# Side-chain preferences of a minibinder against an HPr family protein

The target was an HPr family phosphocarrier protein from Eubacteriales, or possibly one domain of it. Proteins of this family relay phosphoryl groups during bacterial sugar uptake.

Target sequence: MIKTQVDLRNHNIIGRERAALIASTASRFQSTLTLERDGIVLNLKSMIGLLSQTIPKDGQIWVVADGVDEKDATEAVMKVLQL

The binder was a helical protein of 94 residues.

Starting design: SAKKKYAKAIAKKEAEKLKENPDYPEGAEEAAANLVDFFKKLLKGEPVPKALVEDFKSFLKEVPASEKDKRAENLANKFSAEEGKEILEVIKNQ

Predicted complex (target, then binder):
């Protein structure tokens, strides 16, 4: 399990193309991939879930990867979340 | 509404920026269009891809009843007015 803090204050609204990019990227990996904040869990492989949320500008946000490819998954997802 | 216009403007700006990136994945635009088609087919009772059904079921399971309307509105605001209405109708029927 890898838990990595991420700053998404400049990306708090996820559009259709960004959601597709995040979900398609996350779905390439075997690991579970979530964005977690204040007890709220968002599945990064779910395009519908991504589109339904507005990420708050405050608080700590974490990417959580758990699986055999968790290191590569973390690196890939962190890259697309910051585009 | 103002929220819808703002969310749509941000989504358009992000799409343009993403297309300039050499790491832009193939099929991102198609995936967005497939989601619109998915909701249209659900509303009409037509066959839909299993993977999108599972994504939608997971979304419905995750969303607390008290947040369902807010989450549905956020989702619908990422699409056109007509598309958004179809999405809200599908979700309302769940």
């Amino acid at each position: 399990m890898i838990k990595t803090q991420v700053d998404l204050r400049n990306h708090n609204i996820i559009g259709r193309e960004r959601a597709a990019l995040i979900a398609s990227t996350a779905s390439r990996f075997q690991s579970t991939l979530t964005l977690e904040r204040d007890g709220i869990v968002l599945n990064l492989k779910s395009m519908i879930g991504l589109l339904s949320q507005t990420i708050p500008k405050d608080g700590q946000i974490w990417v959580v990867a758990d699986g055999v490819d968790e290191k590569d998954a973390t690196e890939a997802v962190m890259k697309v979340l910051q585009l | 509404s103002a929220k819808k216009k703002y969310a749509k403007a941000i989504a358009k700006k992000e799409a343009e920026k993403l297309k300039e990136n050499p790491d832009y994945p193939e099929g991102a635009e198609e995936a967005a269009a497939n989601l619109v088609d998915f909701f249209k087919k659900l509303l009409k009772g037509e066959p839909v891809p299993k993977a999108l059904v599972e994504d939608f079921k997971s979304f419905l399971k995750e969303v607390p009843a008290s947040e369902k309307d807010k989450r549905a509105e956020n989702l619908a605001n990422k699409f056109s007015a007509e598309e958004g209405k179809e999405i809200l109708e599908v979700i309302k029927n769940q």

The site on the target centred on two helical stretches and their flanking loops. One stretch presented the charged R16, E17 and R18, followed by A20 and L21. The other ran from M47 to S52 and was largely nonpolar. Loops contributed N10, H11, I13 to G15, S46, Q53, T54 and L83.

Every structure and binding outcome described here was computed rather than measured. Substitutions refer to the binder, and each mutant was made from the best design so far and compared with it.

## The nonpolar patch and the charged stretch

The first mutant combined L35F with F79P and had lower predicted affinity. In the starting design, binder L35 in helix 2 rested on target M47 and I48, while F79, in a binder loop, lay against target R16 and L51. The mutant could not be placed on the target with confidence. The bulkier ring may have crowded the patch, or proline may have distorted the loop, and the starting design was retained.

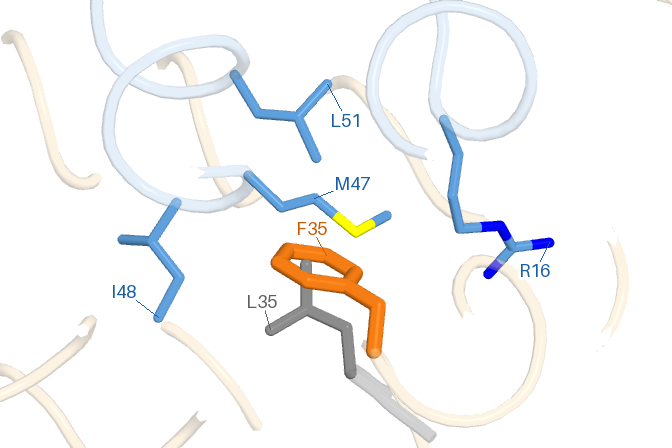
L35F near target R16, M47, I48 and L51, with the old side chain in gray, the new one in orange and target residues in blue. Dashes in these pictures mark polar contacts in a single prediction; the text goes by what most predictions agree on, which may be fewer bonds.

E14D, in helix 1, raised predicted affinity, and this mutant became the best design so far. Both acids formed a salt bridge with target R18. Elsewhere, binder Y24 came against target E17, and binder D55 lost a hydrogen bond to the backbone of target I48. Aspartate is shorter and less flexible than glutamate and may have held the same charge pair more economically, although the contacts did not settle the reason.

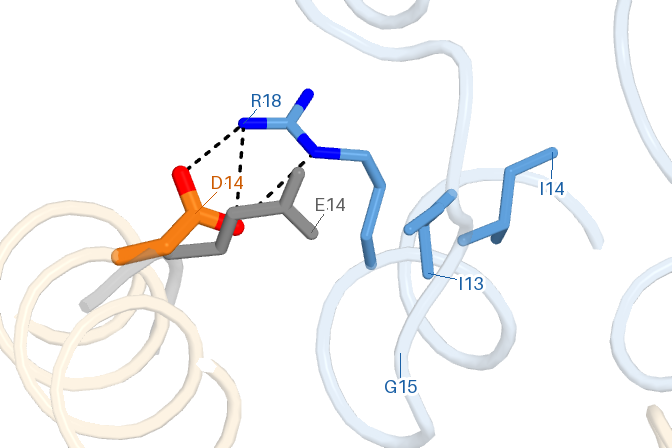
E14D beside target I13, I14, G15 and R18.

Predicted affinity fell sharply when F56A was paired with L75M. Binder F56 in helix 3 had covered target I48, which alanine scarcely reached, and binder L35 also lost its hold on target M47 and I48. Methionine in helix 4 kept the leucine's contacts with target L51 and S52. Uncovering the nonpolar patch was a plausible cause, but the methionine could not be cleared of blame. Neither substitution was kept.

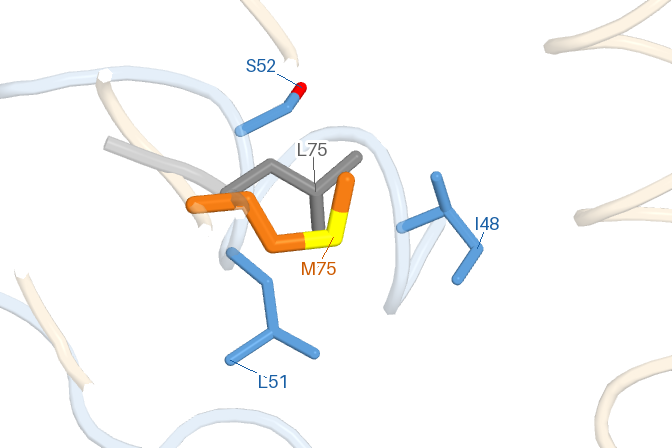
L75M with target I48, L51 and S52.

## The target backbone and the region around S52

K78L alone gave a much lower predicted affinity and was discarded. Binder K78, in helix 4, had donated hydrogen bonds to the backbone of target I14 and L51. Leucine still lay against target L51, and the main-chain hydrogen bond to target R16 survived, but the other two bonds disappeared. The lysine's amino group therefore seemed to anchor the binder to exposed carbonyl oxygens, something a hydrocarbon side chain cannot do.

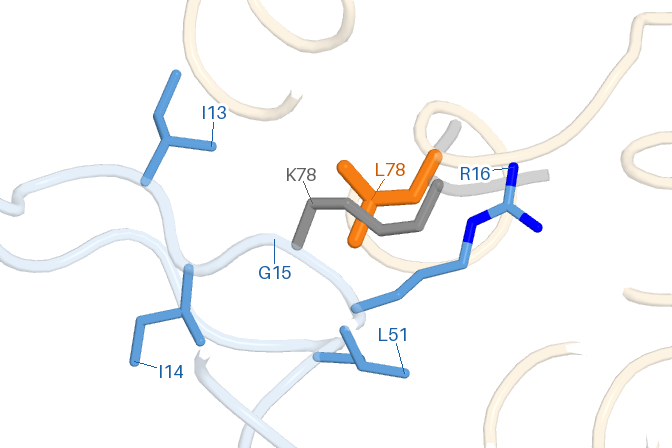
K78L among target I13, I14, G15, R16 and L51.

The mutant carrying F39I and L75E also had far lower predicted affinity, and the model found no reliable binding position for it. Binder F39 in helix 2 had only grazed target I48, whereas binder L75 had sat against target L51 and S52. Burying a carboxylate beside a leucine would be costly, though replacing the phenylalanine might also have disturbed the binder's own core. Both changes were dropped.

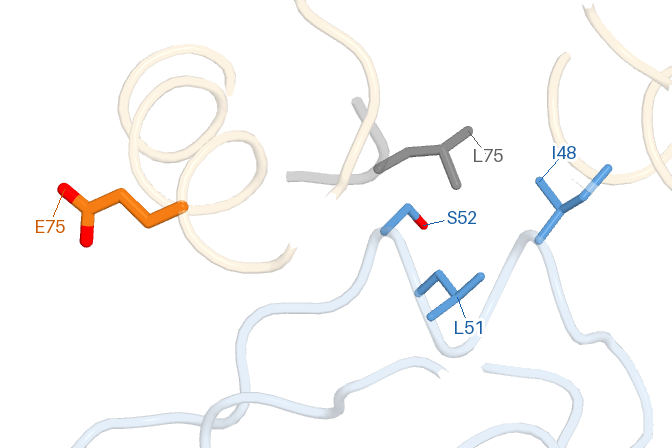
L75E near target I48, L51 and S52, with the mutant laid onto the earlier design's pose.

D14R together with F56L lowered predicted affinity. Arginine gave up the salt bridge with target R18 and instead hydrogen-bonded to the backbone of target N10. Leucine at binder position 56 still contacted target I48. Replacing an attractive charge with a like charge was the more visible cost, although the smaller leucine may have contributed. The E14D design remained the best so far.

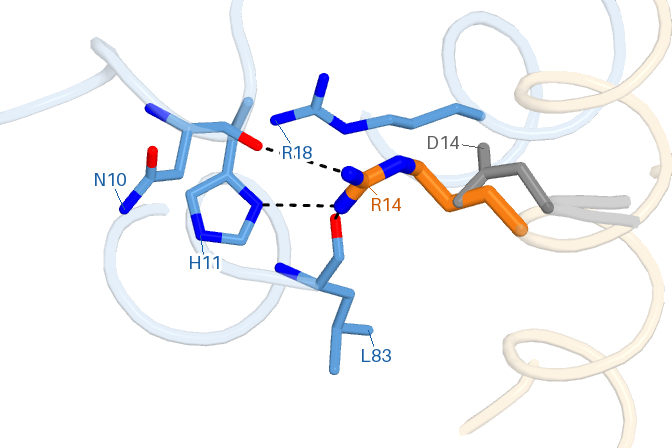
D14R with target N10, H11, R18 and L83.

Predicted affinity was lower for D14Y with N74Q, which was likewise set aside. Tyrosine also traded the salt bridge to target R18 for a bond to the backbone of target N10. In helix 4, binder N74 had hydrogen-bonded to target T54 and the backbone of target S52, and the longer glutamine touched S52 without making either bond. Each substitution thus removed a specific polar interaction, and either could have explained the decline.

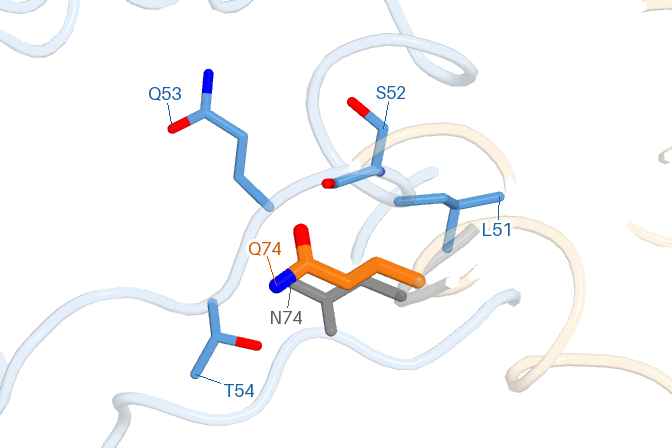
N74Q beside target L51, S52, Q53 and T54.

With K78E, predicted affinity dropped steeply, and the lysine was retained. Glutamate lay against target R16 and L51, but the hydrogen bonds to target I14, R16 and L51 were all gone. An acid might seem a natural neighbour for that arginine, yet no salt bridge appeared. As with leucine, the result suggested that this position needed a donor for backbone carbonyls, which a carboxylate would repel.

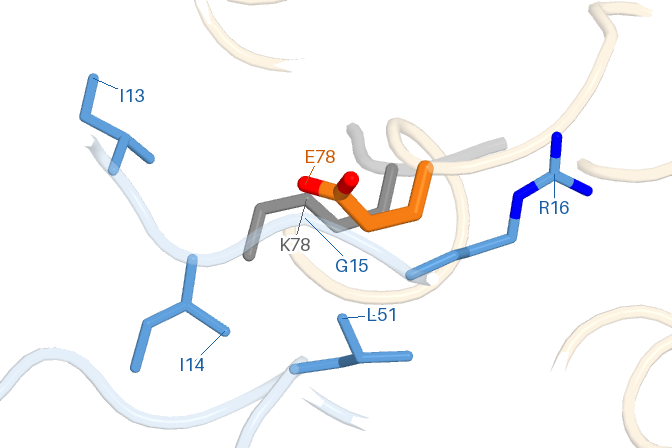
K78E among target I13, I14, G15, R16 and L51.

## The surfaces around target R18 and S46

Combining L18P and D55L made predicted affinity much lower and left the binding arrangement uncertain. Binder L18 in helix 1 had nestled against target E17, R18 and L83. Binder D55 in helix 3 had hydrogen-bonded to target S46 and touched target I48. Proline tends to break a helix, and leucine cannot accept a hydrogen bond from serine, so both changes were suspect. Neither was carried forward.

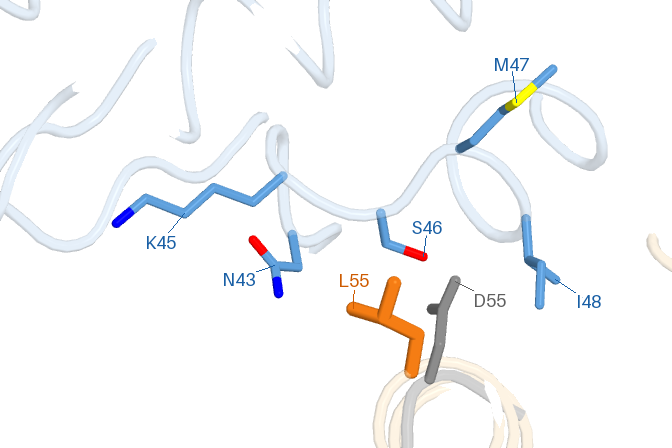
D55L near target N43, K45, S46, M47 and I48.

A large fall in predicted affinity also followed L18M with L75R, and this pair was rejected. No dependable model of the complex emerged, so the new contacts were unknown. Methionine was a mild replacement for the leucine facing target E17, R18 and L83, whereas arginine brought a long, charged side chain to a position facing target L51. Together with the earlier glutamate, this hinted that binder position 75 disfavored either charge, although neither was tested alone.

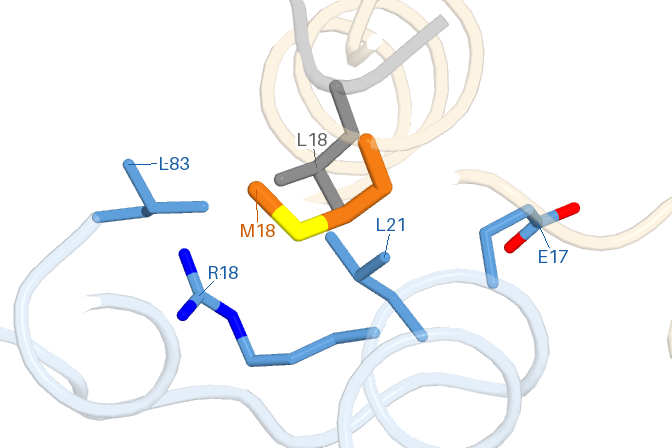
L18M with target E17, R18, L21 and L83.

L18I left predicted affinity essentially unchanged. Isoleucine preserved the contacts with target E17, R18 and L83 and added one with target L21. However, binder K17 moved close to the like-charged target R18, which may have offset the extra packing. The leucine stayed.

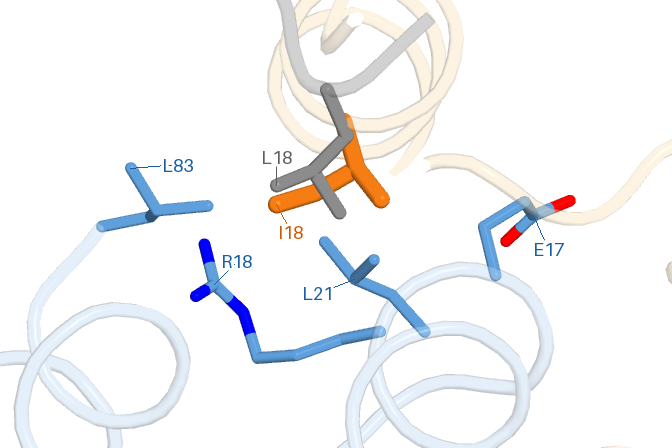
L18I against target E17, R18, L21 and L83.

When L18I was accompanied by D23E, predicted affinity was again about the same. Isoleucine made the same contacts as before, and binder K17 again approached target R18. At position 23, in a binder loop, both acids merely brushed the target near L21 and K79, apparently too loosely to matter. The E14D design was still the best so far.

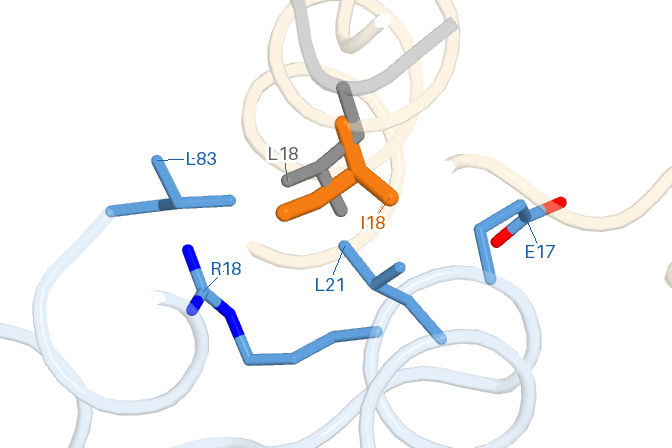
L18I in the mutant with D23E, shown with target E17, R18, L21 and L83.

## The face formed by target I48 and S52

E30K with F59W gave higher predicted affinity, and both were carried forward. Binder position 30, in helix 2, made no lasting contact with the target as either residue. In helix 3, tryptophan kept the phenylalanine's contacts with target I48 and S52 and added a hydrogen bond to S52. An indole offers a broad nonpolar face and an NH donor, which suits an isoleucine next to a serine. This was the likelier source of the gain, but an indirect effect of the charge reversal remained possible.

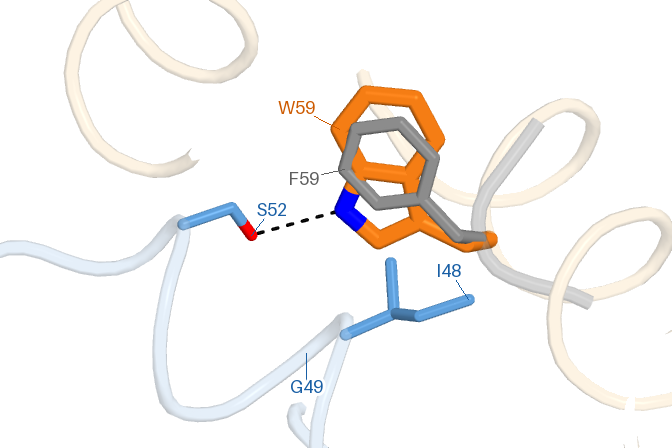
F59W against target I48, G49 and S52.

Predicted affinity was far lower for the mutant bearing W59Y and K78L, and it was not kept. Tyrosine stayed against target I48 and S52 but made no hydrogen bond to the serine. Leucine retained its contact with target L51 while losing all of the lysine's hydrogen bonds. Because K78L had already caused a large predicted loss by itself, little could be concluded about tyrosine.

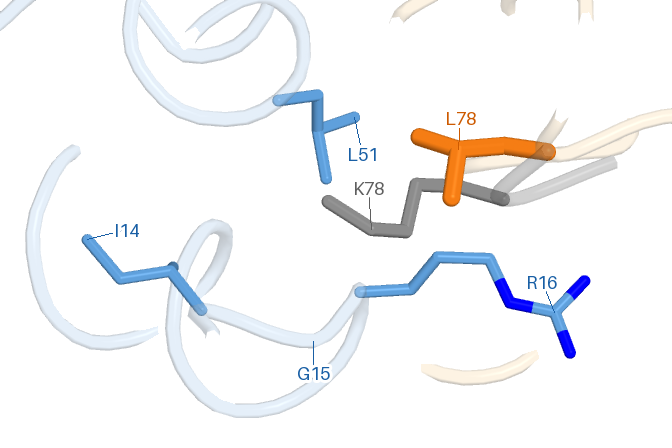
K78L with target I14, G15, R16 and L51.

The single substitution A15L, in helix 1, reduced predicted affinity. Alanine and leucine both touched target E17, so the contacts offered no clear explanation. A larger nonpolar group may have crowded the glutamate or hindered its hydration. Alanine was retained.

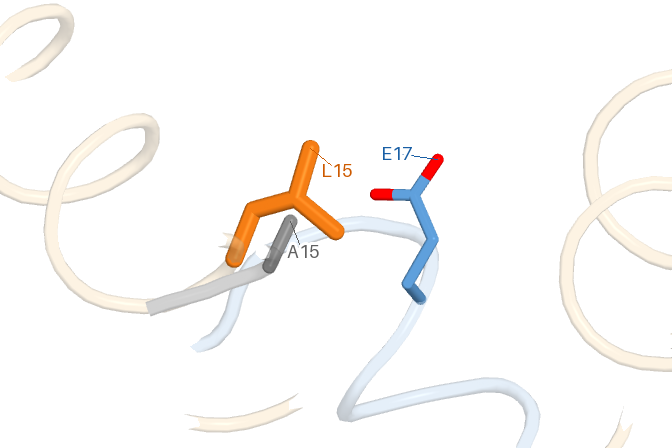
A15L beside target E17.

Y24F and W59F together yielded lower predicted affinity and were discarded. In the loop after helix 1, the aromatic ring at binder position 24 shifted from target E17 to target L21. Phenylalanine at binder position 59 still covered target I48 and S52 but lacked the hydrogen bond. This agreed with a role for the indole NH, without separating it from the loss of the tyrosine hydroxyl.

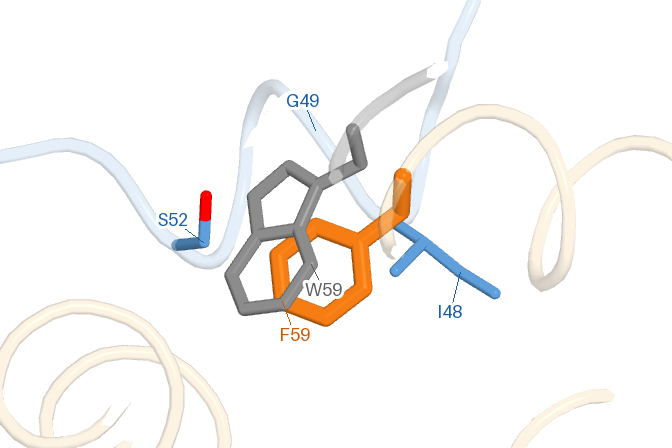
W59F with target I48, G49 and S52.

## The contacts around target L51 and G15

Predicted affinity rose with L35Q and L75I, making this mutant the best design so far. Glutamine gave up the leucine's contact with target I48 and only skimmed target A20 and M47. Isoleucine kept the contacts with target L51 and S52. Farther away, binder D14 gained a hydrogen bond to the backbone of target G15, and binder Y24 moved from target E17 to L21. The binder may have settled into a better fit, but the gain could not be assigned to either substitution.

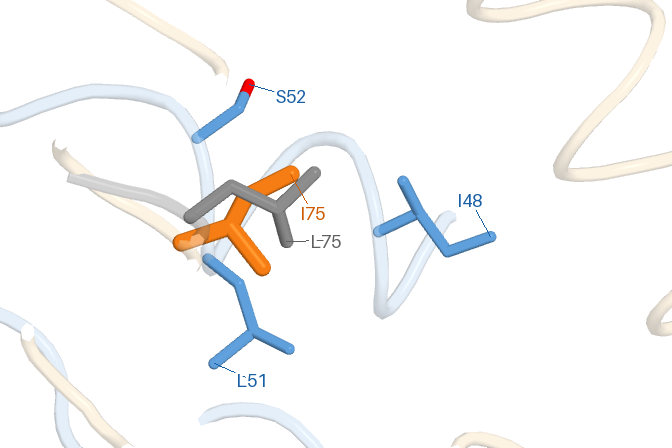
L75I against target I48, L51 and S52.

The pairing of D14E with A15L had lower predicted affinity and was not adopted. Glutamate hydrogen-bonded to the backbone of target R16, E17 and R18, but lost both the salt bridge to R18 and the bond to target G15. Leucine pressed against target E17, which alanine had hardly reached. These new contacts evidently did not compensate, consistent with the earlier single substitutions that favored aspartate and alanine.

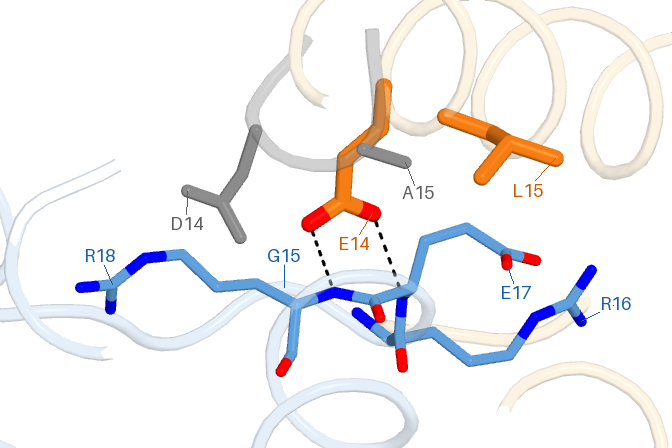
D14E and A15L near target G15, R16, E17 and R18, with the old binder laid onto the new pose.

For I10Q with D14E, predicted affinity was lower, and neither change was kept. Binder I10 in helix 1 had rested on target I13, a nonpolar contact that glutamine did not sustain. Glutamate bonded to the backbone of target E17 but again lacked the aspartate's salt bridge to target R18 and its bond to target G15. Both losses may have contributed.

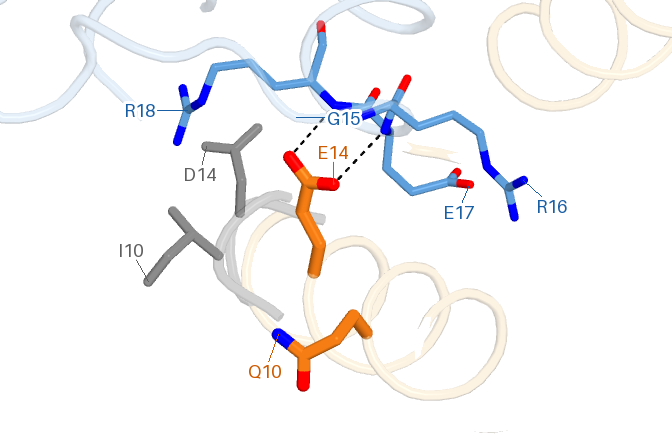
D14E and I10Q near target G15, R16, E17 and R18, with the old binder laid onto the new pose.

## The interface as a whole

The best design overall carried E14D, E30K, L35Q, F59W and L75I. Its predicted affinity was much higher than that of the starting design, and its interface was modelled with confidence.

Final design: SAKKKYAKAIAKKDAEKLKENPDYPEGAEKAAANQVDFFKKLLKGEPVPKALVEDFKSWLKEVPASEKDKRAENIANKFSAEEGKEILEVIKNQ

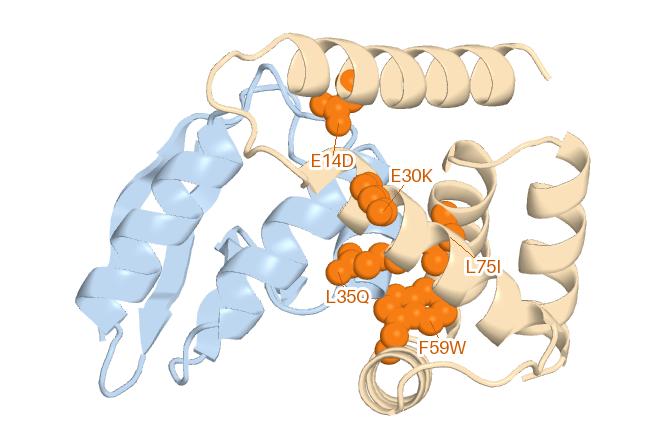
The whole final complex, with the target in pale blue, the binder in pale orange and side chains that differ from the start as orange spheres.

The predictions favored a nonpolar cover for target M47, I48 and L51, bordered by well-placed polar groups. Binder F39, L52, F56 and W59 surrounded target I48, with the tryptophan also bonding to target S52, and a branched aliphatic residue at binder position 75 met target L51. Among the polar positions, the clearest preferences were for lysine at binder position 78, donating to the backbone of target I14 and L51, and aspartate at binder position 14, paired with target R18. Less direct evidence supported binder D55 at target S46, binder N74 at target S52 and binder I10 at target I13.

On the binder face meeting target E17, the predictions favored a small alanine at position 15 and accepted leucine or isoleucine at position 18. They argued most firmly against replacing binder K78 with a nonpolar or acidic residue. From paired substitutions only, they also cautioned against charge at binder position 75, alanine at 56, loss of the acid at 14 or 55, and proline at 18 or 79.